# Reading substitutions in a nanobody against a DNA methyltransferase repair protein

The target is methylated-DNA--protein-cysteine methyltransferase from the Patescibacteria group.

Target sequence: MPRKNKEETRVGFRQLVEEAVRQIPKGQTRSYKEVATMVGCPKGARAVARIMANNYDLSVPCHRVIKSDGRLGGYNRGGERKKREILLAEGWVPGN

Starting nanobody, numbered sequentially: EVQLVESGGGLVQAGGSLRLSCVASGITISGKPMAWYRQPPGNERDWVATIIRSSTRYADSVKGRFTVSRDNAKNTLYLQMNSLEPEDTATYYCWDMSPKIWGQGTLVTVSS

Structure prediction before any mutation:
């Protein structure tokens, strides 16, 4: 008697993180901790950062995810300098 | 201003059901990431469920018993809770990714 509990909208942690990041509007940012909290892993900011560092899917705007203290962190397509350029071009205003 | 207001909590017997509501104002929740968290008495907030567009995930402790959904016309997020157990006793919060926007919560008490 097999008992398989299949979830109908089964998505992995990585996919859910990517979907959360896709919802960050142009000109805005969210922290790695905020994304981690949204996807059910509030202590998982490092895991989110790792996913973003390995992301080459242009539909996932990983440049919009920054550190909780407002520092940009890394960016896999040109480092922090390039990340800042893209954010400013999108209308981002540094700071709170 | 963005506001999230939870309701629908109360006292319920073990095995019973409740539906929680979270009404959003100042923001349209359609398609946006939304989550339910709960805080048992004397404990930290624990994740319950997340919905992003049509994708959902649940904490292992509530899988098969709780269902998150939303009604875009009413700008409302729901948590249907079935087969409630005393361990589900907590204040339940809805949340969007804005770190300033937690609701005040709605208390669910499940008695034996």
């Amino acid at each position: 008697m097999p008992r398989k509990n299949k979830e109908e909208t089964r998505v992995g942690f990585r996919q859910l993180v990517e979907e959360a990041v896709r919802q960050i509007p142009k000109g805005q940012t969210r922290s790695y901790k905020e994304v981690a909290t949204m996807v059910g892993c509030p202590k998982g900011a490092r895991a989110v950062a790792r996913i973003m560092a390995n992301n080459y899917d242009l539909s996932v705007p990983c440049h919009r995810v920054i550190k909780s203290d407002g520092r940009l962190g890394g960016y896999n397509r040109g480092g922090e300098r390039k990340k800042r350029e893209i954010l400013l071009a999108e209308g981002w205003v540094p700071g709170n | 201003e963005v506001q999230l207001v939870e309701s629908g909590g109360g006292l319920v017997q073990a095995g019973g059901s409740l539906r929680l509501s979270c009404v959003a104002s100042g923001i349209t929740i359609s398609g946006k990431p939304m989550a339910w968290y709960r805080q048992p008495p004397g404990n930290e907030r624990d994740w319950v469920a997340t919905i992003i567009r049509s994708s959902t995930r649940y904490a292992d402790s509530v899988k098969g018993r709780f269902t998150v959904s939303r009604d875009n016309a009413k700008n409302t997020l729901y948590l249907q809770m079935n087969s409630l157990e005393p361990e589900d006793t907590a204040t339940y919060y809805c949340w969007d990714m804005s770190p300033k926007i937690w609701g005040q919560g709605t208390l669910v008490t499940v008695s034996s």

All structures and outcomes here come from computational prediction, not measurement.

## T50R/S54G

Binder T50, in CDR2, touches target L16 and M38 and hydrogen-bonds to the M38 backbone; binder S54 grazes target T9. Before I order T50R/S54G, does it hurt binding?

Prediction: Yes, severely. No reliable pose emerges. Arginine may be too large for threonine's place, though glycine could contribute.

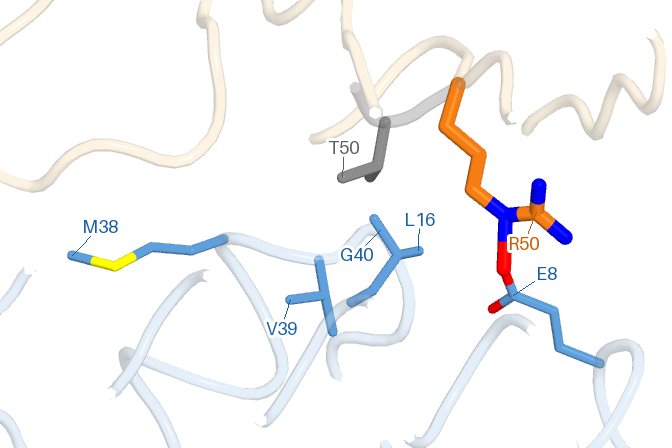
T50R, with the old side chain gray, the new one orange, and target residues including L16 and M38 blue. Here and below, any dashes link polar atoms that lie close in one sampled model; only those that persist from model to model count as bonds in the text.

## M97E/P99G

In CDR3, M97 lies against target R30, E34, V35 and M38, while binder P99 makes no lasting contact. After M97E/P99G, how well does the nanobody bind?

Prediction: Probably far less well, with no convincing placement. Added charge near target E34 or a looser loop could be responsible.

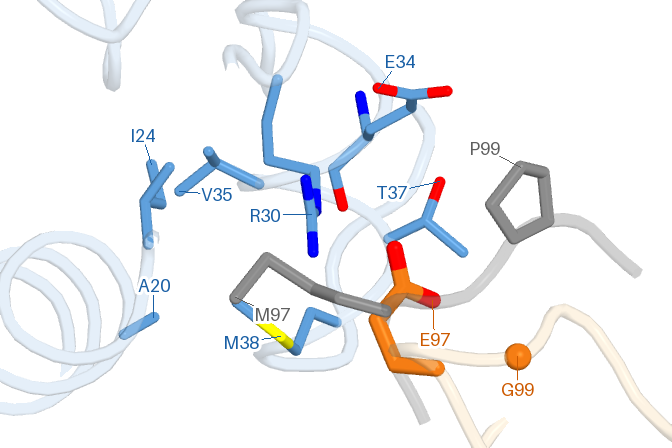
M97E/P99G with target R30, E34, V35 and M38.

## M97D

Does replacing that same methionine with aspartate, alone, strengthen or weaken the complex?

Prediction: Weakens it greatly, leaving the pose uncertain. In this design, a short acid apparently cannot replace methionine's packing.

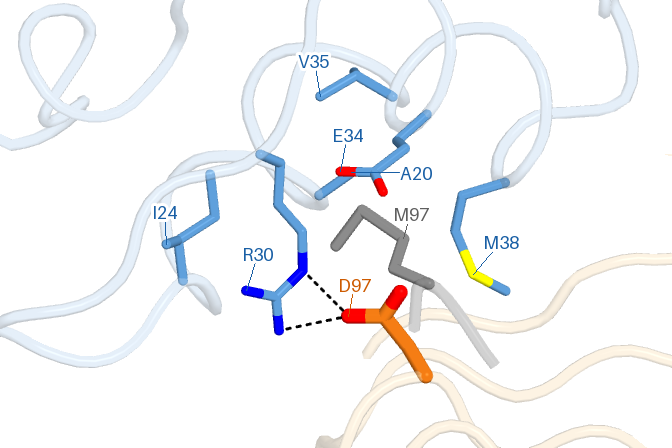
M97D with target R30, E34, V35 and M38.

## P33Y

P33, in CDR1, rests on target Q23 and M38. Would P33Y hurt binding?

Prediction: Yes, badly. No dependable pose appears, perhaps because tyrosine needs more room than proline.

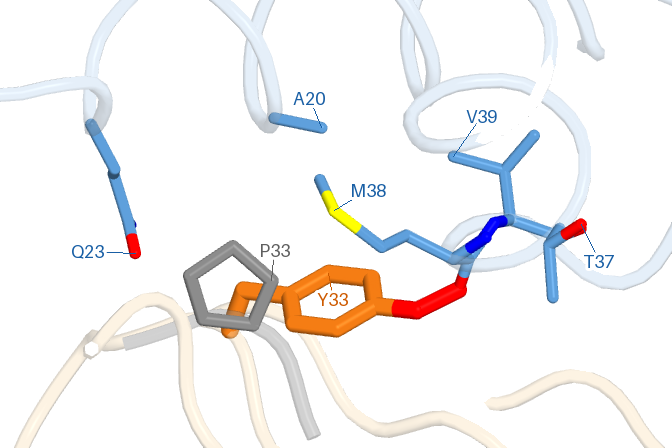
P33Y with target Q23 and M38.

## Y58D

Y58, in CDR2, has no consistent target partner. How well does the nanobody bind after Y58D?

Prediction: Probably better. D58 forms a salt bridge with target R10, which likely explains the gain. This variant becomes the running best.

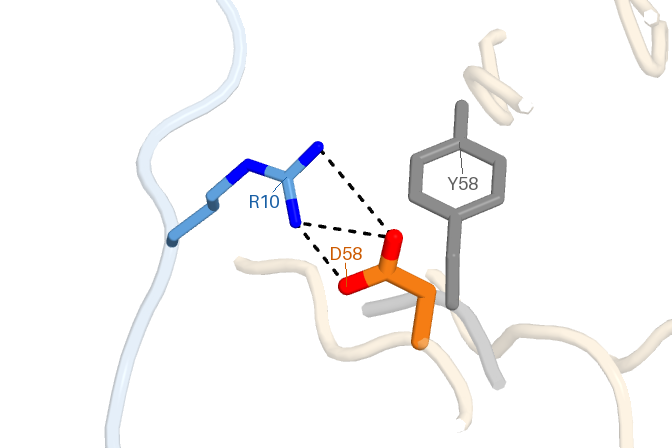
Y58D with target R10.

## I52M/R53F

In CDR2, I52 covers target L16, E19 and A20, and binder R53 meets target Q23. Does I52M/R53F strengthen or weaken the complex?

Prediction: Weakens it sharply, with no trustworthy pose. Either substitution could spoil the fit against this target helix.

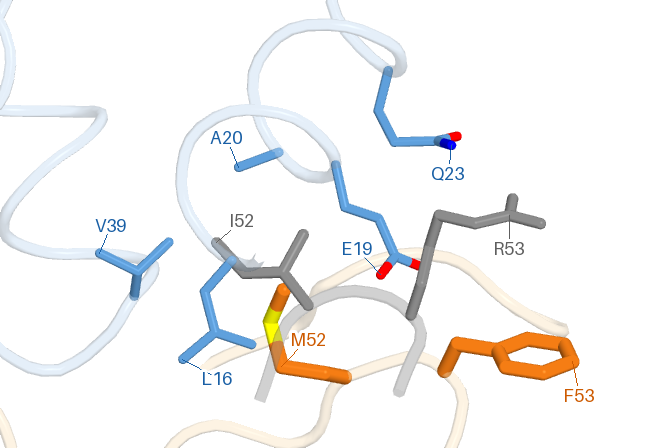
I52M/R53F with target L16, E19, A20 and Q23.

## S55D/M97E

S55, in CDR2, touches target V11; binder M97 still contacts target R30, E34, V35 and M38. Before I order S55D/M97E, will binding suffer?

Prediction: Yes, greatly, and the placement is unresolved. Both acids may meet repulsion from nearby target glutamates.

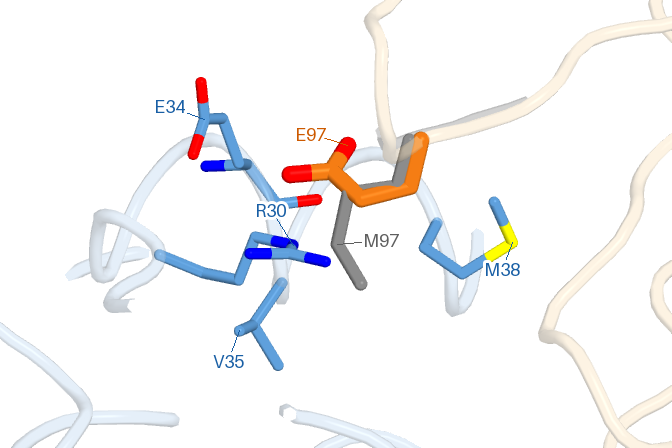
M97E, overlaid on the earlier design's pose, with target R30, E34 and M38.

## I52L

Binder I52 sits on target L16, E19 and A20. After I52L, how good is binding?

Prediction: Probably much poorer. L52 keeps those partners and adds target Q23. Despite gains elsewhere, binder A35, W47 and T50 lose target M38, V39 and L16, respectively. Moving the side chain's branch seems to disturb neighbouring packing.

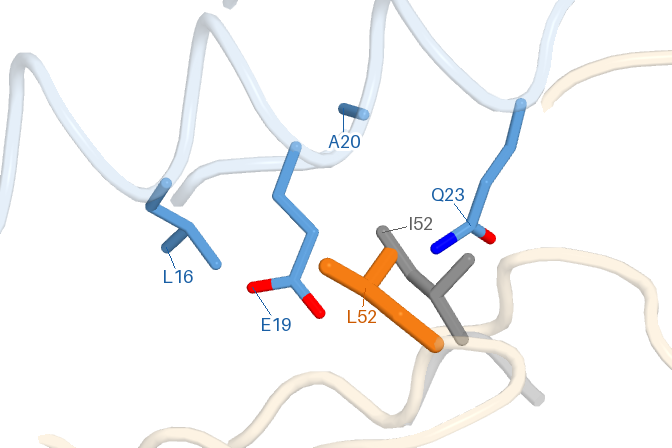
I52L, with the old binder overlaid on the new pose, beside target L16, E19, A20 and Q23.

## T50E

Binder T50 contacts target L16 and bonds to the target M38 backbone. Does T50E strengthen or weaken the complex?

Prediction: Weakens it greatly, leaving no credible pose. Like arginine, glutamate is long and charged, which probably suits this hydrophobic spot poorly.

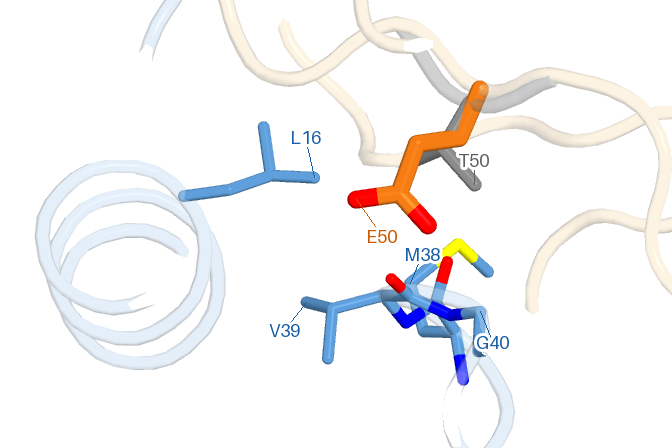
T50E, overlaid on the earlier design's pose, with target L16 and M38.

## A35L/S55G

Binder A35, in CDR1, touches target M38, and binder S55 touches target V11. Does A35L/S55G hurt binding?

Prediction: Yes, severely. The nanobody shifts: L35 only grazes target M38, G55 skims target K6, E7, T9 and V11, and binder P33 and T50 lose target M38. Leucine may act as a wedge, although glycine's effect is not separated.

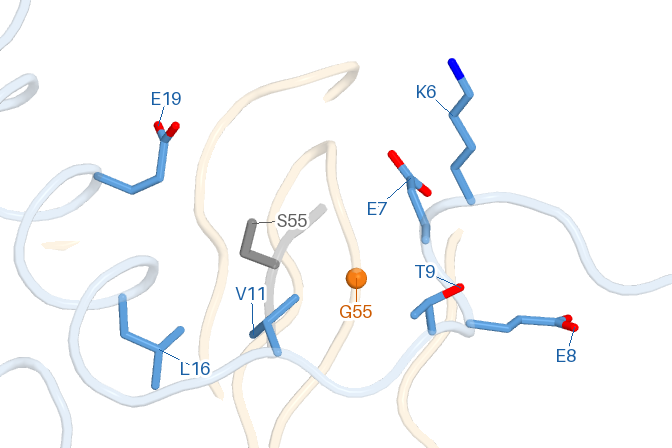
S55G with target K6, E7, T9 and V11.

## S55D/R57Q

Binder S55 meets target V11, while R57, also in CDR2, stretches across target V11, G12, F13 and L16. How well does S55D/R57Q bind?

Prediction: Probably far less well than the running best. The pose moves, D55 loses steady contact, and Q57 retains only target L16. Binder S54 also loses its backbone bond to target T9, suggesting that CDR2 loosens.

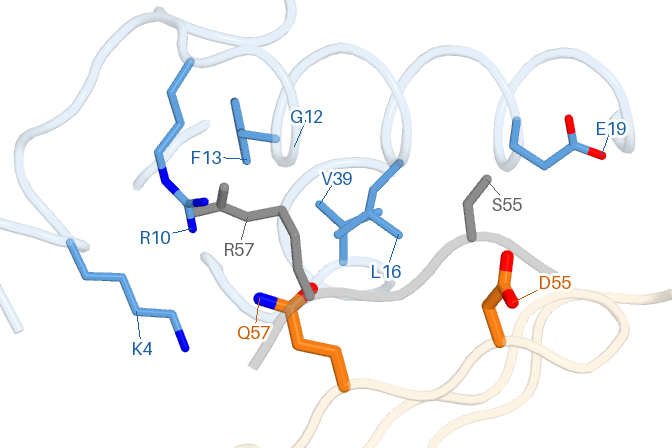
S55D/R57Q with target G12, F13, L16 and E19.

## T56D

T56, in CDR2, rests against target E8 and pairs backbone to backbone with target T9 and V11. Does T56D strengthen or weaken the complex?

Prediction: Weakens it drastically, with no reliable pose. Aspartate may repel target E8 and favor the extended backbone less than threonine does.

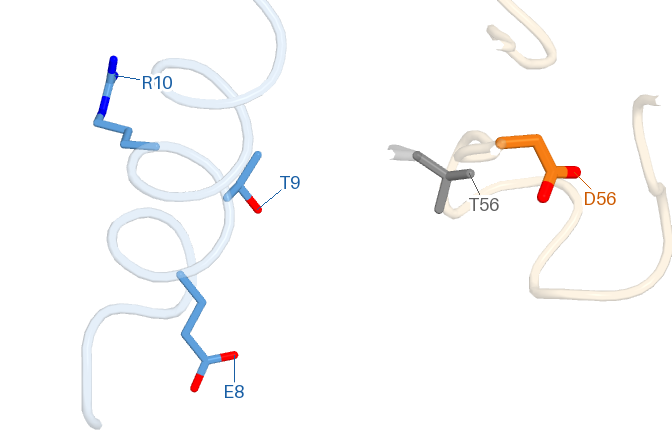
T56D with target E8, T9 and R10.

## P33K/S55E

Binder P33 contacts target Q23 and M38; binder S55 contacts target V11. Before I order P33K/S55E, does it harm binding?

Prediction: Yes, badly, and no clear placement emerges. Both substitutions bring long, charged side chains near hydrophobic ones, so either could be responsible.

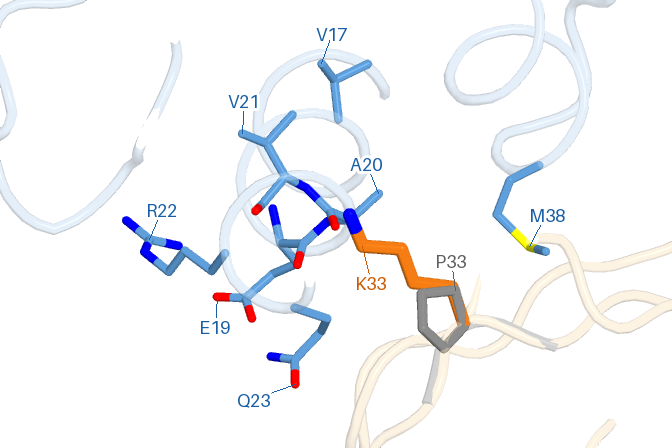
P33K, overlaid on the earlier design's pose, with target Q23 and M38.

## S55D

With only S55D, replacing the serine beside target V11, how well does the nanobody bind?

Prediction: Probably much less well. D55 finds no lasting partner, the pose shifts, and binder S54 loses its bond to target T9. An acid seems ill suited near target V11 and E19.

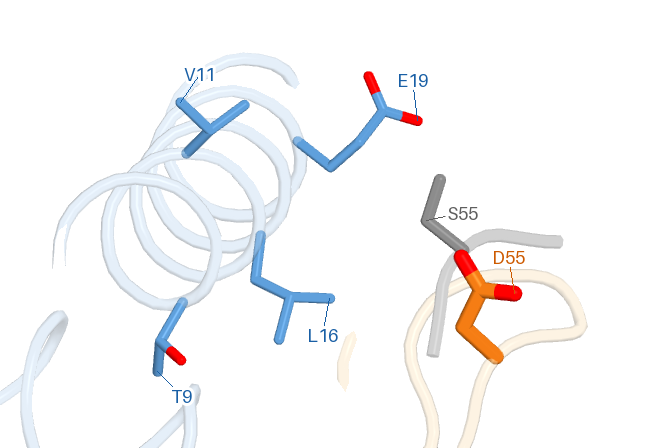
S55D with target T9, V11 and E19.

## S55L/P99S

Binder S55 touches target V11, and binder P99 has no stable contact. Does S55L/P99S strengthen or weaken the complex?

Prediction: Strengthens it. L55 lies against target V11 and E19, and binder R53 gains a salt bridge to that glutamate. S99 stays unengaged, so leucine's packing is the likelier cause, though it is not tested alone. Both substitutions join the running best.

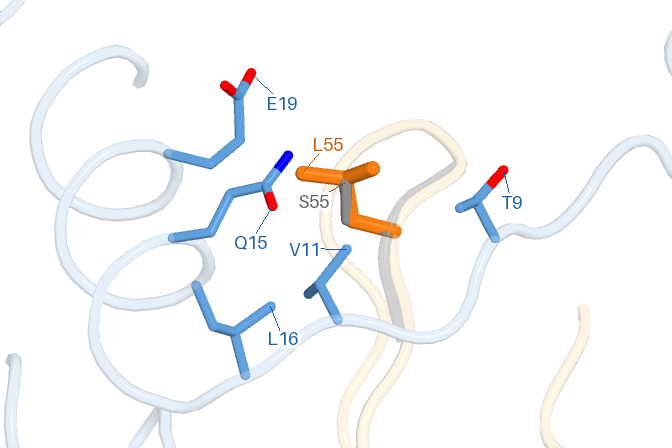
S55L with target V11 and E19.

## I52L/S54G

Binder I52 now covers target L16, E19, A20 and Q23; the binder S54 backbone bonds to target T9. Would I52L/S54G hurt binding?

Prediction: Yes, greatly. Both positions keep their partners, so the contacts do not explain the loss, though it echoes I52L alone.

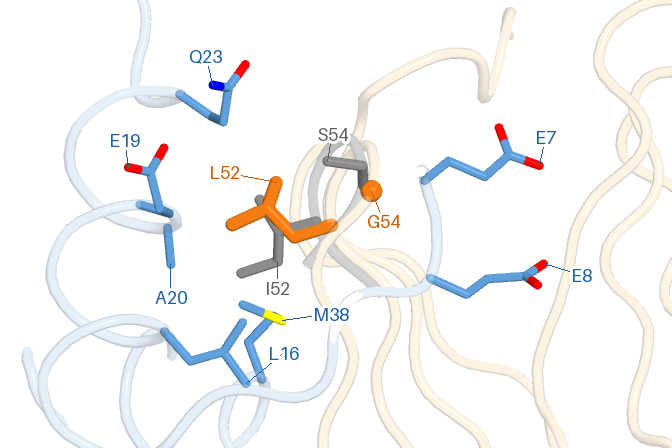
I52L/S54G with target L16, E19, A20 and Q23.

## R53S/M97D

Binder R53 forms a salt bridge with target E19; binder M97 touches target A20, R30, V35 and M38. After R53S/M97D, how well does the nanobody bind?

Prediction: Probably better, and both substitutions enter the running best. S53 still touches target E19, while D97 keeps only target M38. Binder R57 gains a hydrogen bond to the target V39 backbone, and framework F66 and T67 bond to target R10, although binder A35 and Y37 lose contacts.

M97D alone is strongly unfavorable in the starting design, so its effect apparently depends on R53S or the earlier substitutions, perhaps because the interface now leans more on CDR2.

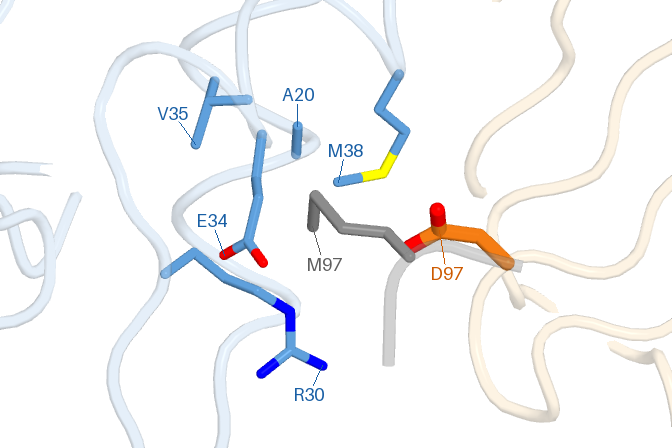
M97D with target A20, R30, V35 and M38.

## R57L/D97L

Binder R57 contacts target F13, L16 and the V39 backbone; binder D97 touches target M38. Does R57L/D97L strengthen or weaken the complex?

Prediction: Weakens it greatly. L97 adds target R30 and E34, but L57 keeps only target L16, and the framework bonds to target R10 disappear. Losing arginine's reach and hydrogen bonding plausibly outweighs the gains.

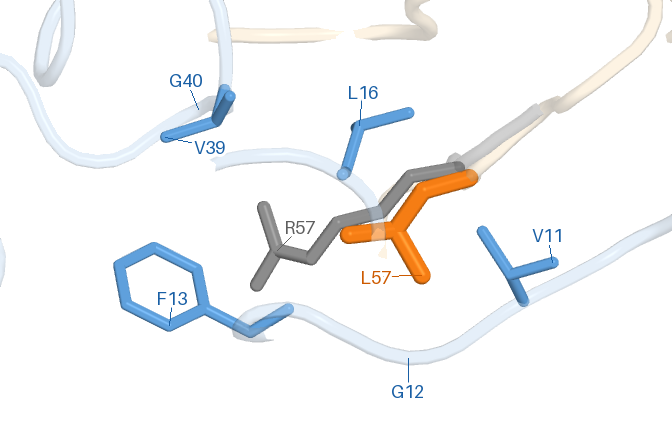
R57L with target F13, L16 and V39.

## P33L/T56V

Binder P33 meets target Q23 and M38; binder T56 touches target E8 and pairs with the target T9 and V11 backbone. Before I order P33L/T56V, does it hurt binding?

Prediction: Yes, binding suffers, though less than in the other losses. V56 preserves threonine's contacts, but L33 loses target Q23, and binder S53 and T67 lose target E19 and R10, respectively. Replacing proline may be the cause, but neither substitution is isolated.

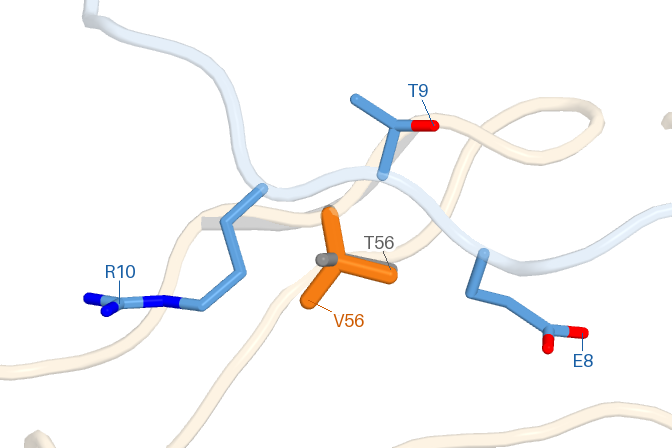
T56V with target E8, T9 and R10.

## What this target wants

The overall best design carries R53S/S55L/Y58D/M97D/P99S and is predicted to bind far better than the start, with a confidently modelled interface.

Final sequence: EVQLVESGGGLVQAGGSLRLSCVASGITISGKPMAWYRQPPGNERDWVATIISSLTRDADSVKGRFTVSRDNAKNTLYLQMNSLEPEDTATYYCWDDSSKIWGQGTLVTVSS

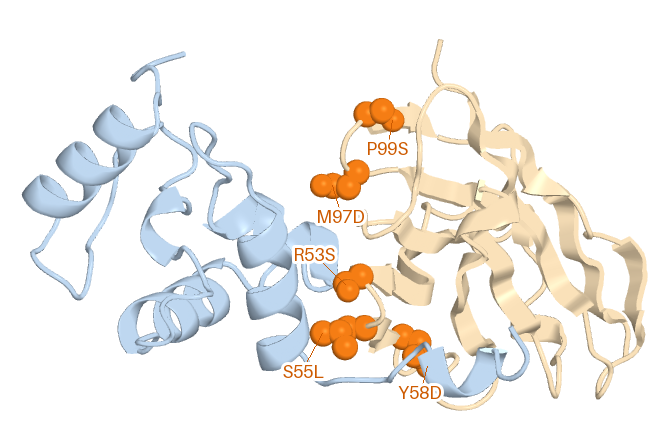
The final complex, with the target pale blue, the binder pale orange, and side chains differing from the start as orange spheres.

The predictions favor an interface carried by CDR2. Binder S54 and T56 pair with the target loop's backbone, an acid at binder position 58 meets target R10, and binder R57 reaches target F13, L16 and V39. At binder position 55, hydrophobic leucine appears to suit target V11.

Against the target helices, the predictions favor compact binder residues P33 and T50, with isoleucine specifically at 52; framework W47 adds packing on target V39 and G40. Binder position 97 depends on context, with aspartate favored only alongside R53S in the already improved design.

They disfavor acids at binder positions 55 and 56, long charged side chains at 50, larger residues at 33, leucine at 52 and, less certainly, replacing R57.